Minibinder substitutions against a putative amidase domain-containing protein

The target was a putative amidase domain-containing protein, possibly a single domain of it, and the site was a surface made mostly of loops.

Target sequence: MLTEYPLDPTSAVSYARRWAFGRNPAYYDFDPIGGDCTNFISQCIFAAGAVMNFTPDIGWYYISLNDRAAAWTGVEYFARFILTNTGAGPFGRLISSRELRTGDVVQLGNSQRFYHTLLVIGRQSGEVLVAAHSRNVFGAKLSDYSFTQLRCLRIDSARRYT

Starting 90-residue minibinder: MTKEEAKELFDQFMAKVFASQGNYPKMARIFELLDERLAKDPEVAKAFKKGLKQVLSGELSTDEGFEKLYPLIENNEKLREVLKEVAASN

This is the structural model for those sequences.
Amino acid sequence: MLTEYPLDPTSAVSYARRWAFGRNPAYYDFDPIGGDCTNFISQCIFAAGAVMNFTPDIGWYYISLNDRAAAWTGVEYFARFILTNTGAGPFGRLISSRELRTGDVVQLGNSQRFYHTLLVIGRQSGEVLVAAHSRNVFGAKLSDYSFTQLRCLRIDSARRYT
Amino acid sequence: MTKEEAKELFDQFMAKVFASQGNYPKMARIFELLDERLAKDPEVAKAFKKGLKQVLSGELSTDEGFEKLYPLIENNEKLREVLKEVAASN
């Protein structure tokens, strides 16, 4: 039976704090081959209590470098998975940037594509603060980034088989 | 091993796999064991992992997964050893 349950944004942020300036050796470091940003955020969402979705091609899972879903490491694939997932694993919805809170995910884009995935770790004096890889940050202001499009995802729930 | 015994073993194996789905080290270890122990039968490892993912994704029920995978389980002692090791793990 497929059951919904809440994710824990505090655990996502704790994971981000631990690994923002390093790389968890359980996972491949994608910096040399296209960037680690979405891999890092996937790890944070997993740390929040999500389970993997092992559906071939369109799931969200990481076993090894050569056995992973595109949604685990890819900016656009991640968003598509989160917004369309009716199975196991995390799922979510679009929100406005005004609604951003701890545990939300933001993606930065230009006129042609989204290219960066970051975790919201909180607010300070009205400023949204983020964690990310490639460039490694924990507590950087979202307003210091240059982008022309912003996609905001609330990922507060997951499903698992019981 | 009879088909009935293999089914019971597969159910115990899958119960452990589902219990491990929120634990990346345990889940990754299960897939790693299949590759290590079946290193001389890589096509068997590949086919079994594919069926396992189909059960984990909900494409197949556990019973449907067993029927698909039973020929592999029946014909490969190393695979049966992996299933037993995982089923007995904590």

All structures were computed, and the effect of each sequence change was inferred from those predictions rather than measured.

At the start, binder Tyr24 on helix 2 lay against target Ala26, Tyr27, Phe46, Met52 and Tyr62, and hydrogen-bonded to the backbone of target Ala26 and Ile63. Binder Phe31 rested on that isoleucine. Binder Met27 joined Lys53, Leu56 and Ser57 of helix 3 around target Phe54, with Lys53 also forming a salt bridge to target Asp67. From helix 1, binder Phe18 met target Tyr161, while binder Gln21 touched target Val51 and hydrogen-bonded to the Tyr161 backbone.

Variant 1 changed binder tyrosine 24 to methionine and phenylalanine 31 to glutamine. With both present, the predicted hold on the target loosened greatly. The binder could not be placed reliably, so its new contacts were unknown. Methionine lacks tyrosine's ring and hydroxyl, and glutamine is a polar replacement for the ring that covered target Ile63, so either loss could have mattered.

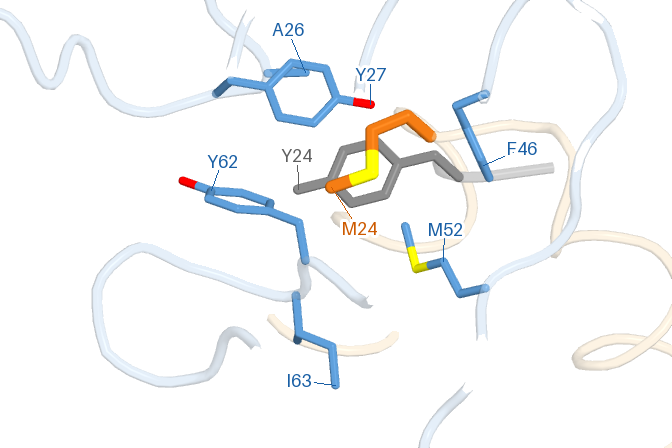
Tyrosine 24 to methionine near target Ala26, Tyr27 and Tyr62, with the old side chain gray, the new one orange and target residues blue. Each close-up shows one of several predicted models, with close polar atoms joined by dashes; the discussion ignores those that don't recur across predictions.

Variant 2, methionine 27 to glutamine on the binder, left predicted binding about level with the starting design, which remained the running best. Both side chains leaned on target Phe54, suggesting that a polar residue of similar length could supply this contact.

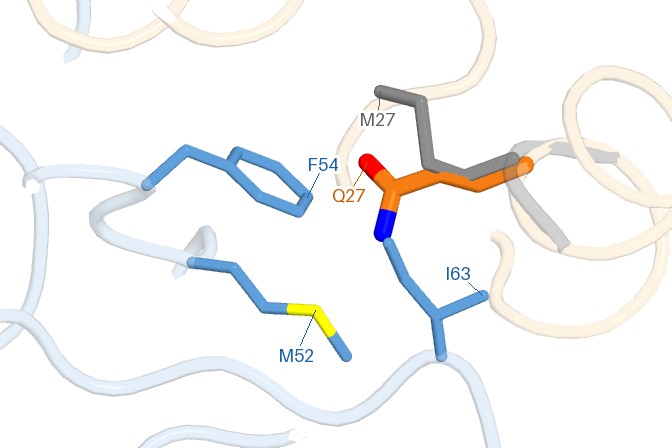
Methionine 27 to glutamine, with target Met52, Phe54 and Ile63.

When variant 3 introduced tyrosine 24 to leucine and serine 57 to asparagine, the computed verdict was improvement. Binder Leu24 still met target Ala26, Tyr27 and Tyr62, but gave up Phe46, Met52 and the backbone hydrogen bonds. Binder Ser57 had touched target Phe54 and Thr55 and made a backbone hydrogen bond to Tyr161. The asparagine stayed against Phe54 and hydrogen-bonded to its backbone and to Thr55. An amide can both donate and accept hydrogen bonds, which may have suited this loop, although neither substitution was tested alone. Both were carried forward.

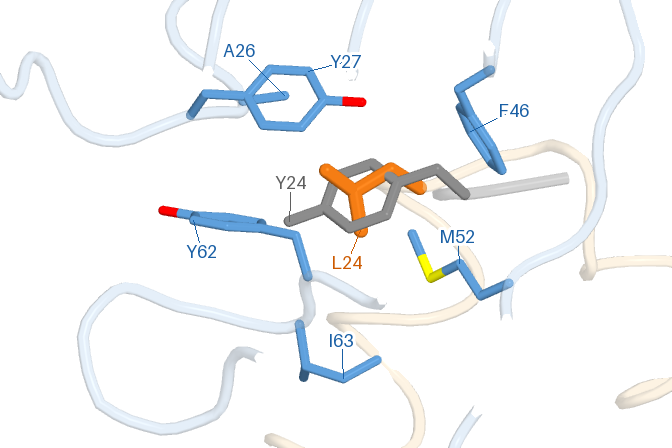
Tyrosine 24 to leucine, with target Ala26, Tyr27, Phe46, Met52 and Tyr62.

Given leucine 56 to phenylalanine, asparagine 57 to tyrosine and glycine 58 to alanine, variant 4 was expected to bind far worse than the running best. No dependable arrangement of the complex emerged. Binder Leu56 and Asn57 had both adjoined target Phe54, and binder Gly58 had grazed target Tyr161. The added rings may have crowded Phe54, and losing the asparagine's amide or the glycine's flexibility may also have hurt.

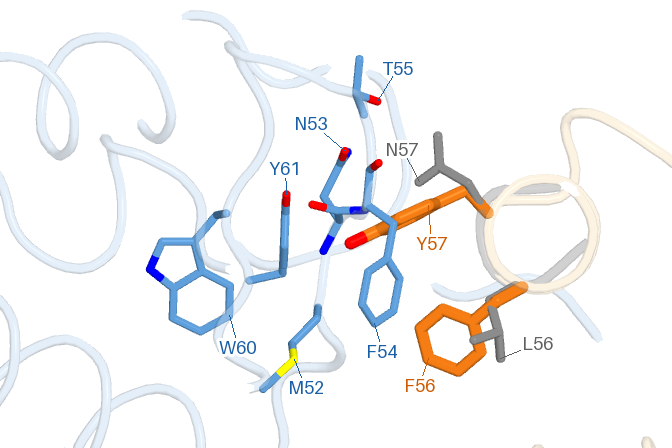
Asparagine 57 to tyrosine and leucine 56 to phenylalanine, laid onto the earlier design's pose beside target Met52, Phe54 and Thr55.

Variant 5, asparagine 23 to serine, amounted to a predicted improvement and became the running best. This binder loop position only brushed target Phe46 before and after, so its own contacts did not explain the gain. Binder Met27 regained contact with target Phe54, hinting that the smaller residue helped the neighbouring helix settle.

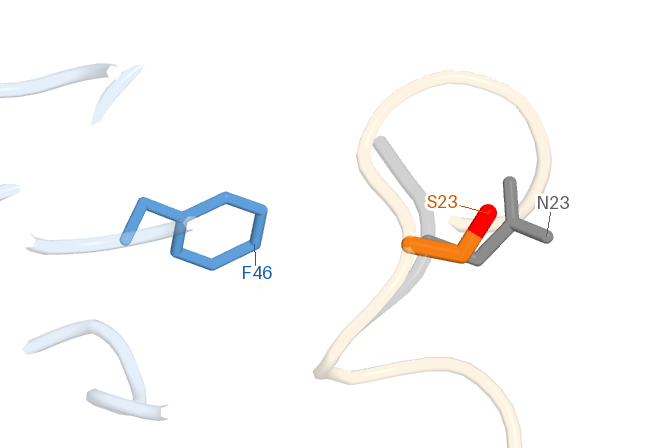
Asparagine 23 to serine, with target Phe46.

Variant 6 combined glutamine 21 to glutamate, lysine 53 to arginine and glutamate 59 to proline: modelled binding deteriorated sharply. The binder's placement became uncertain. Previously, Gln21 had contacted target Val51, Lys53 had contacted target Phe54 and Asp67, and Glu59 had skimmed target Pro56. A charge beside the nonpolar valine, a bulkier salt-bridging group or a stiffened loop could each have contributed.

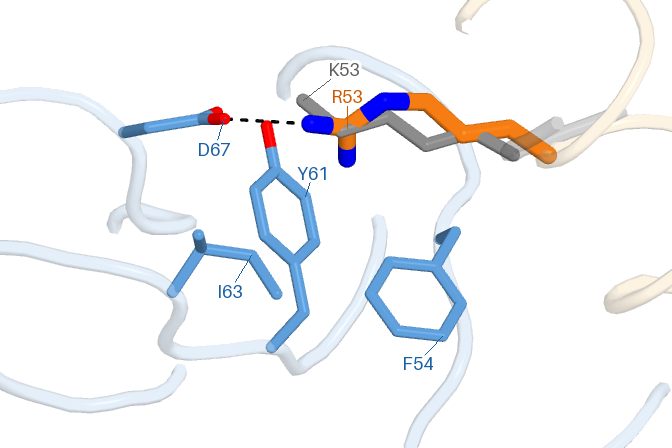
Lysine 53 to arginine, with target Phe54, Tyr61, Ile63 and Asp67.

With leucine 24 to phenylalanine and glutamate 59 to isoleucine present in variant 7, the predicted hold loosened. The ring kept leucine's partners and added target Phe46, Met52 and Ile63, while binder Asn57 gained a backbone hydrogen bond to target Tyr161. Binder Ile59 lost the glutamate's faint contact with target Pro56. The wider contact did not explain the decline, and variant 5 stayed the running best.

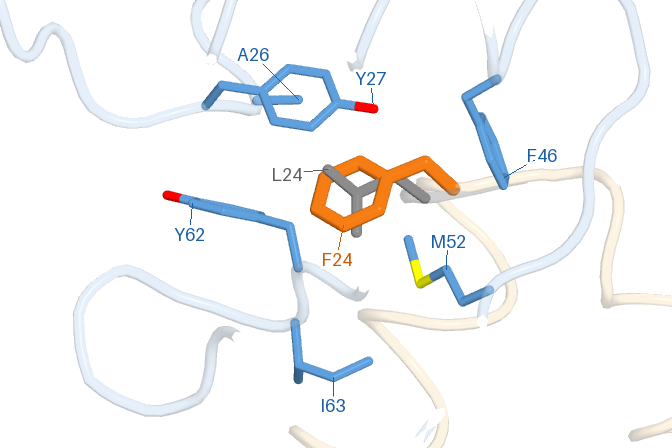
Leucine 24 to phenylalanine, with target Tyr27, Phe46, Met52, Tyr62 and Ile63.

Methionine 27 to leucine on the binder, variant 8, left computed binding essentially flat and was not kept. The branched side chain met target Ile63 instead of Phe54, apparently exchanging one hydrophobic contact for another of similar worth.

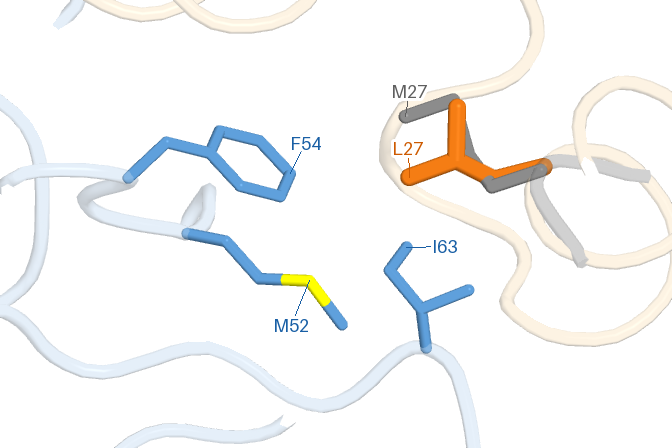
Methionine 27 to leucine, with target Met52, Phe54 and Ile63.

When variant 9 introduced asparagine 90 to glutamine, the verdict for predicted binding was no real change. Neither amide, at the binder's C-terminus, made lasting contact with the target, and the asparagine stayed.

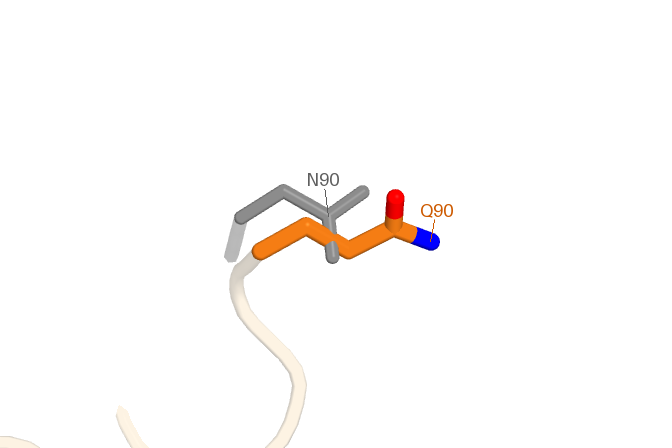
Asparagine 90 to glutamine, with no target residue near enough to draw.

Given leucine 24 to tyrosine, leucine 56 to tyrosine and glutamate 59 to tyrosine, variant 10 was predicted to bind far worse. Binder Tyr24 recovered its original contacts, including the hydrogen bonds. Binder Tyr56 stayed on target Phe54 and hydrogen-bonded to the target Met52 backbone, while binder Tyr59 found no regular partner. Elsewhere, binder Phe18 and Gln21 re-engaged target Tyr161 and binder Phe31 reached target Phe54, but binder Asn57 lost its hydrogen bond to target Thr55. That loss may have signalled a poorer fit along helix 3, though the added contacts left so large a drop hard to explain.

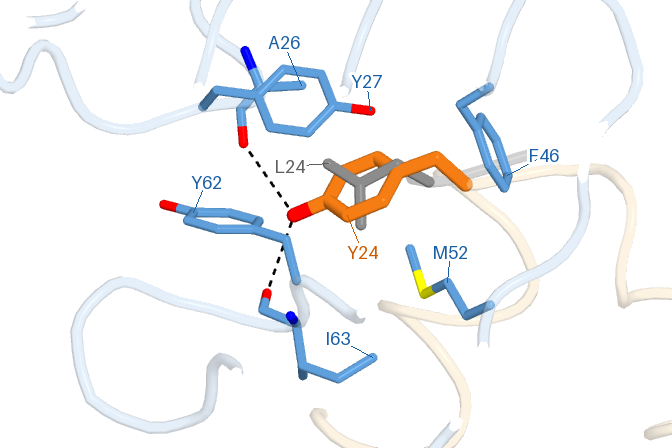
Leucine 24 to tyrosine, with target Ala26, Tyr27, Tyr62 and Ile63.

Variant 11 carried glycine 22 to leucine, methionine 27 to leucine and leucine 34 to phenylalanine, and in sum was a predicted improvement. Binder Gly22 had only grazed target Phe46, whereas Leu22 laid a hydrophobic side chain against target Val51. Binder position 27 again switched from target Phe54 to Ile63, and position 34 remained without a stable target contact. Since Leu27 alone had been neutral, the valine contact was a plausible contributor, but an internal effect of Phe34 or a joint effect was also possible. All three entered the running best.

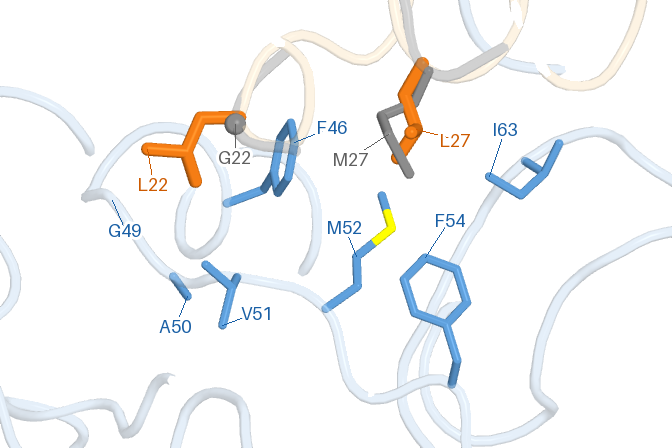
Methionine 27 to leucine and glycine 22 to leucine, with target Phe46, Val51, Phe54 and Ile63.

Variant 12 changed alanine 6 to leucine: modelled binding held steady against the running best. This helix 1 position engaged the target with neither side chain, which probably explained why the extra hydrophobic bulk did little. It was not retained.

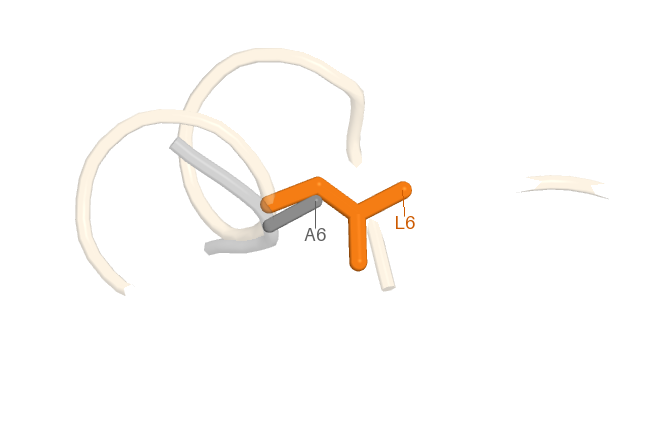
Alanine 6 to leucine, with no target residue close enough to show.

With alanine 6 to leucine and threonine 62 to isoleucine both present in variant 13, the expected hold stayed about the same. Binder position 62 on helix 4, like position 6, had no persistent target contact before or after. Neither substitution was adopted.

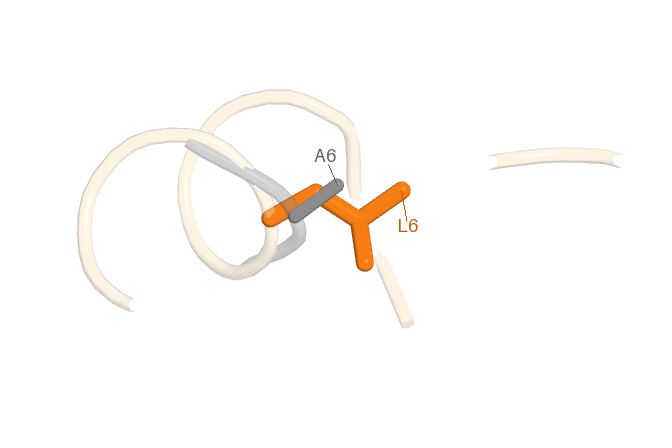
Alanine 6 to leucine in variant 13, with no target residue within drawing range.

Leucine 24 to tryptophan and glycine 58 to phenylalanine on the binder, variant 14, sent predicted binding far below the running best. The complex was too uncertain for contacts to be read. Tryptophan may have been too large for leucine's place by target Ala26, Tyr27 and Tyr62, or phenylalanine may have disturbed the binder loop near target Tyr161.

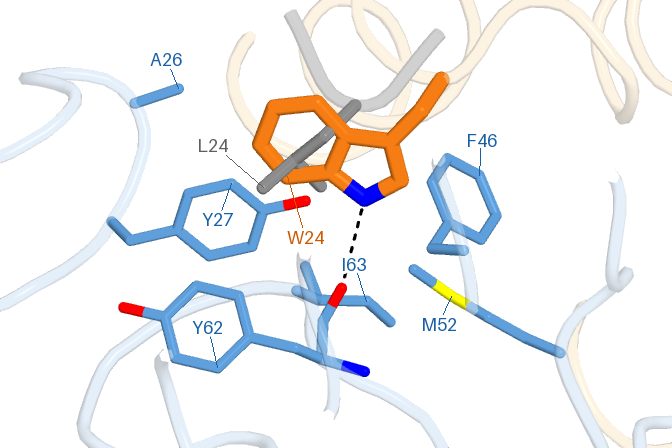
Leucine 24 to tryptophan, with target Ala26, Tyr27, Phe46 and Tyr62.

When variant 15 introduced leucine 24 to methionine, alanine 28 to leucine and leucine 56 to serine, the computed verdict was severe impairment. Binder Met24 kept target Tyr27 but traded Ala26 and Tyr62 for Phe46 and Met52. Binder Leu28 pressed on target Ala26 and Ile63, where alanine had only skimmed Ile63, and binder Leu27 lost that isoleucine. Binder Ser56 still touched target Phe54, now joined by binder Phe31. Added bulk may have shifted helix 2, and serine offered Phe54 much less nonpolar surface, but these effects could not be separated.

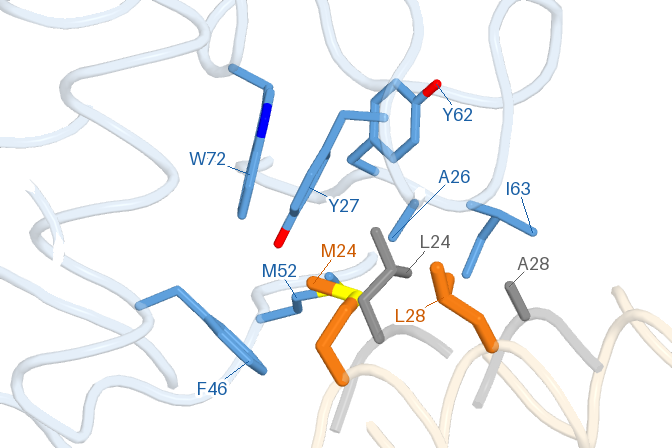
Leucine 24 to methionine and alanine 28 to leucine, with target Ala26, Tyr27, Phe46, Met52 and Ile63.

Given glutamine 21 to tryptophan, phenylalanine 31 to asparagine and glycine 58 to arginine, variant 16 was expected to bind much worse. It yielded no trustworthy binding geometry. Possible causes included a bulky ring beside target Val51, lost hydrophobic cover for target Ile63, and a long charged side chain where glycine had approached target Tyr161.

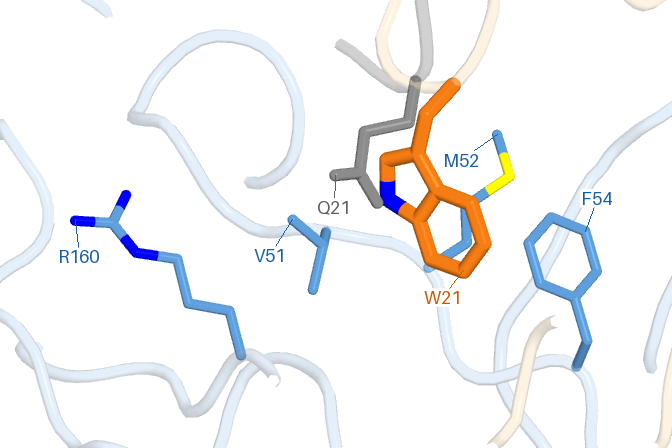
Glutamine 21 to tryptophan, with target Val51, Met52, Phe54 and Arg160.

Variant 17, asparagine 90 to glutamine on the newer running best, came out as a neutral change in predicted binding. The binder's terminus again had no settled target contact with either residue, and the substitution was dropped.

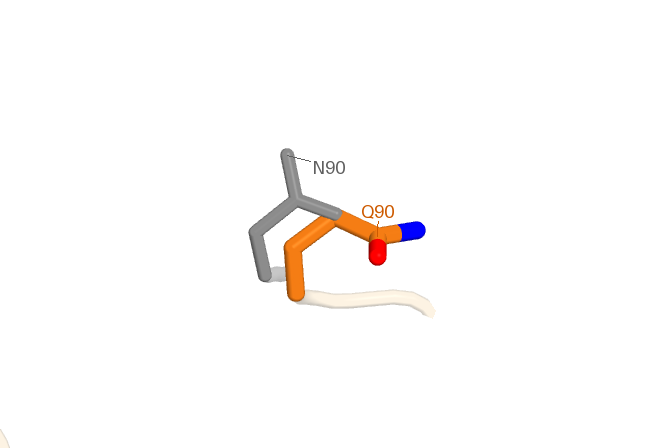
Asparagine 90 to glutamine in variant 17, with no target residue close enough to appear.

The overall best was variant 11, which had a confidently modelled interface and was predicted to bind far better than the start. It differed from the starting binder by Leu22, Ser23, Leu24, Leu27, Phe34 and Asn57.

Final sequence: MTKEEAKELFDQFMAKVFASQLSLPKLARIFELFDERLAKDPEVAKAFKKGLKQVLNGELSTDEGFEKLYPLIENNEKLREVLKEVAASN

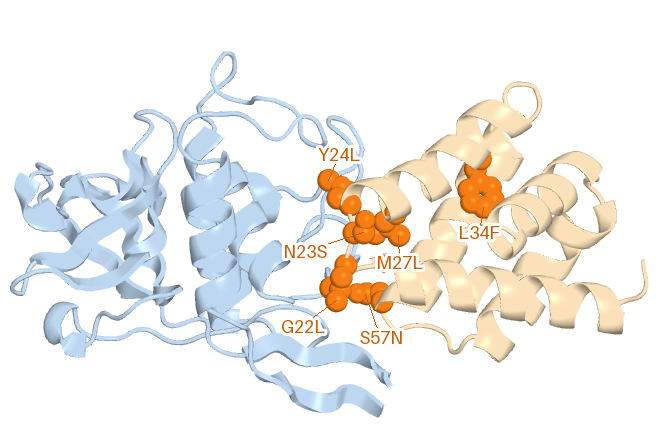
The whole final complex, with the target pale blue, the binder pale orange and side chains that differ from the start as orange spheres.

The predictions favored a largely hydrophobic binder face: Leu24 against target Ala26, Tyr27 and Tyr62, Leu27 and Phe31 against target Ile63, and Leu22 alongside Gln21 against target Val51. Around target Phe54, they favored binder Leu56 for nonpolar contact, Lys53 for a salt bridge to target Asp67, and Asn57 for hydrogen bonds to target Thr55 and the Phe54 backbone. Binder Ser23, a small loop residue, was the only substitution predicted to help on its own. Position 27 tolerated methionine, glutamine or leucine, and the changes at 6, 62 and 90 made little difference.

The predictions disfavored variants that replaced binder Leu24 with an aromatic residue or methionine, made Leu56 aromatic or small and polar, made Phe31 polar, or replaced Gln21, Gly58 or Glu59. Each of these came with other substitutions, so the warnings applied to combinations rather than to single residues. Touching more of this target did not by itself improve predicted binding.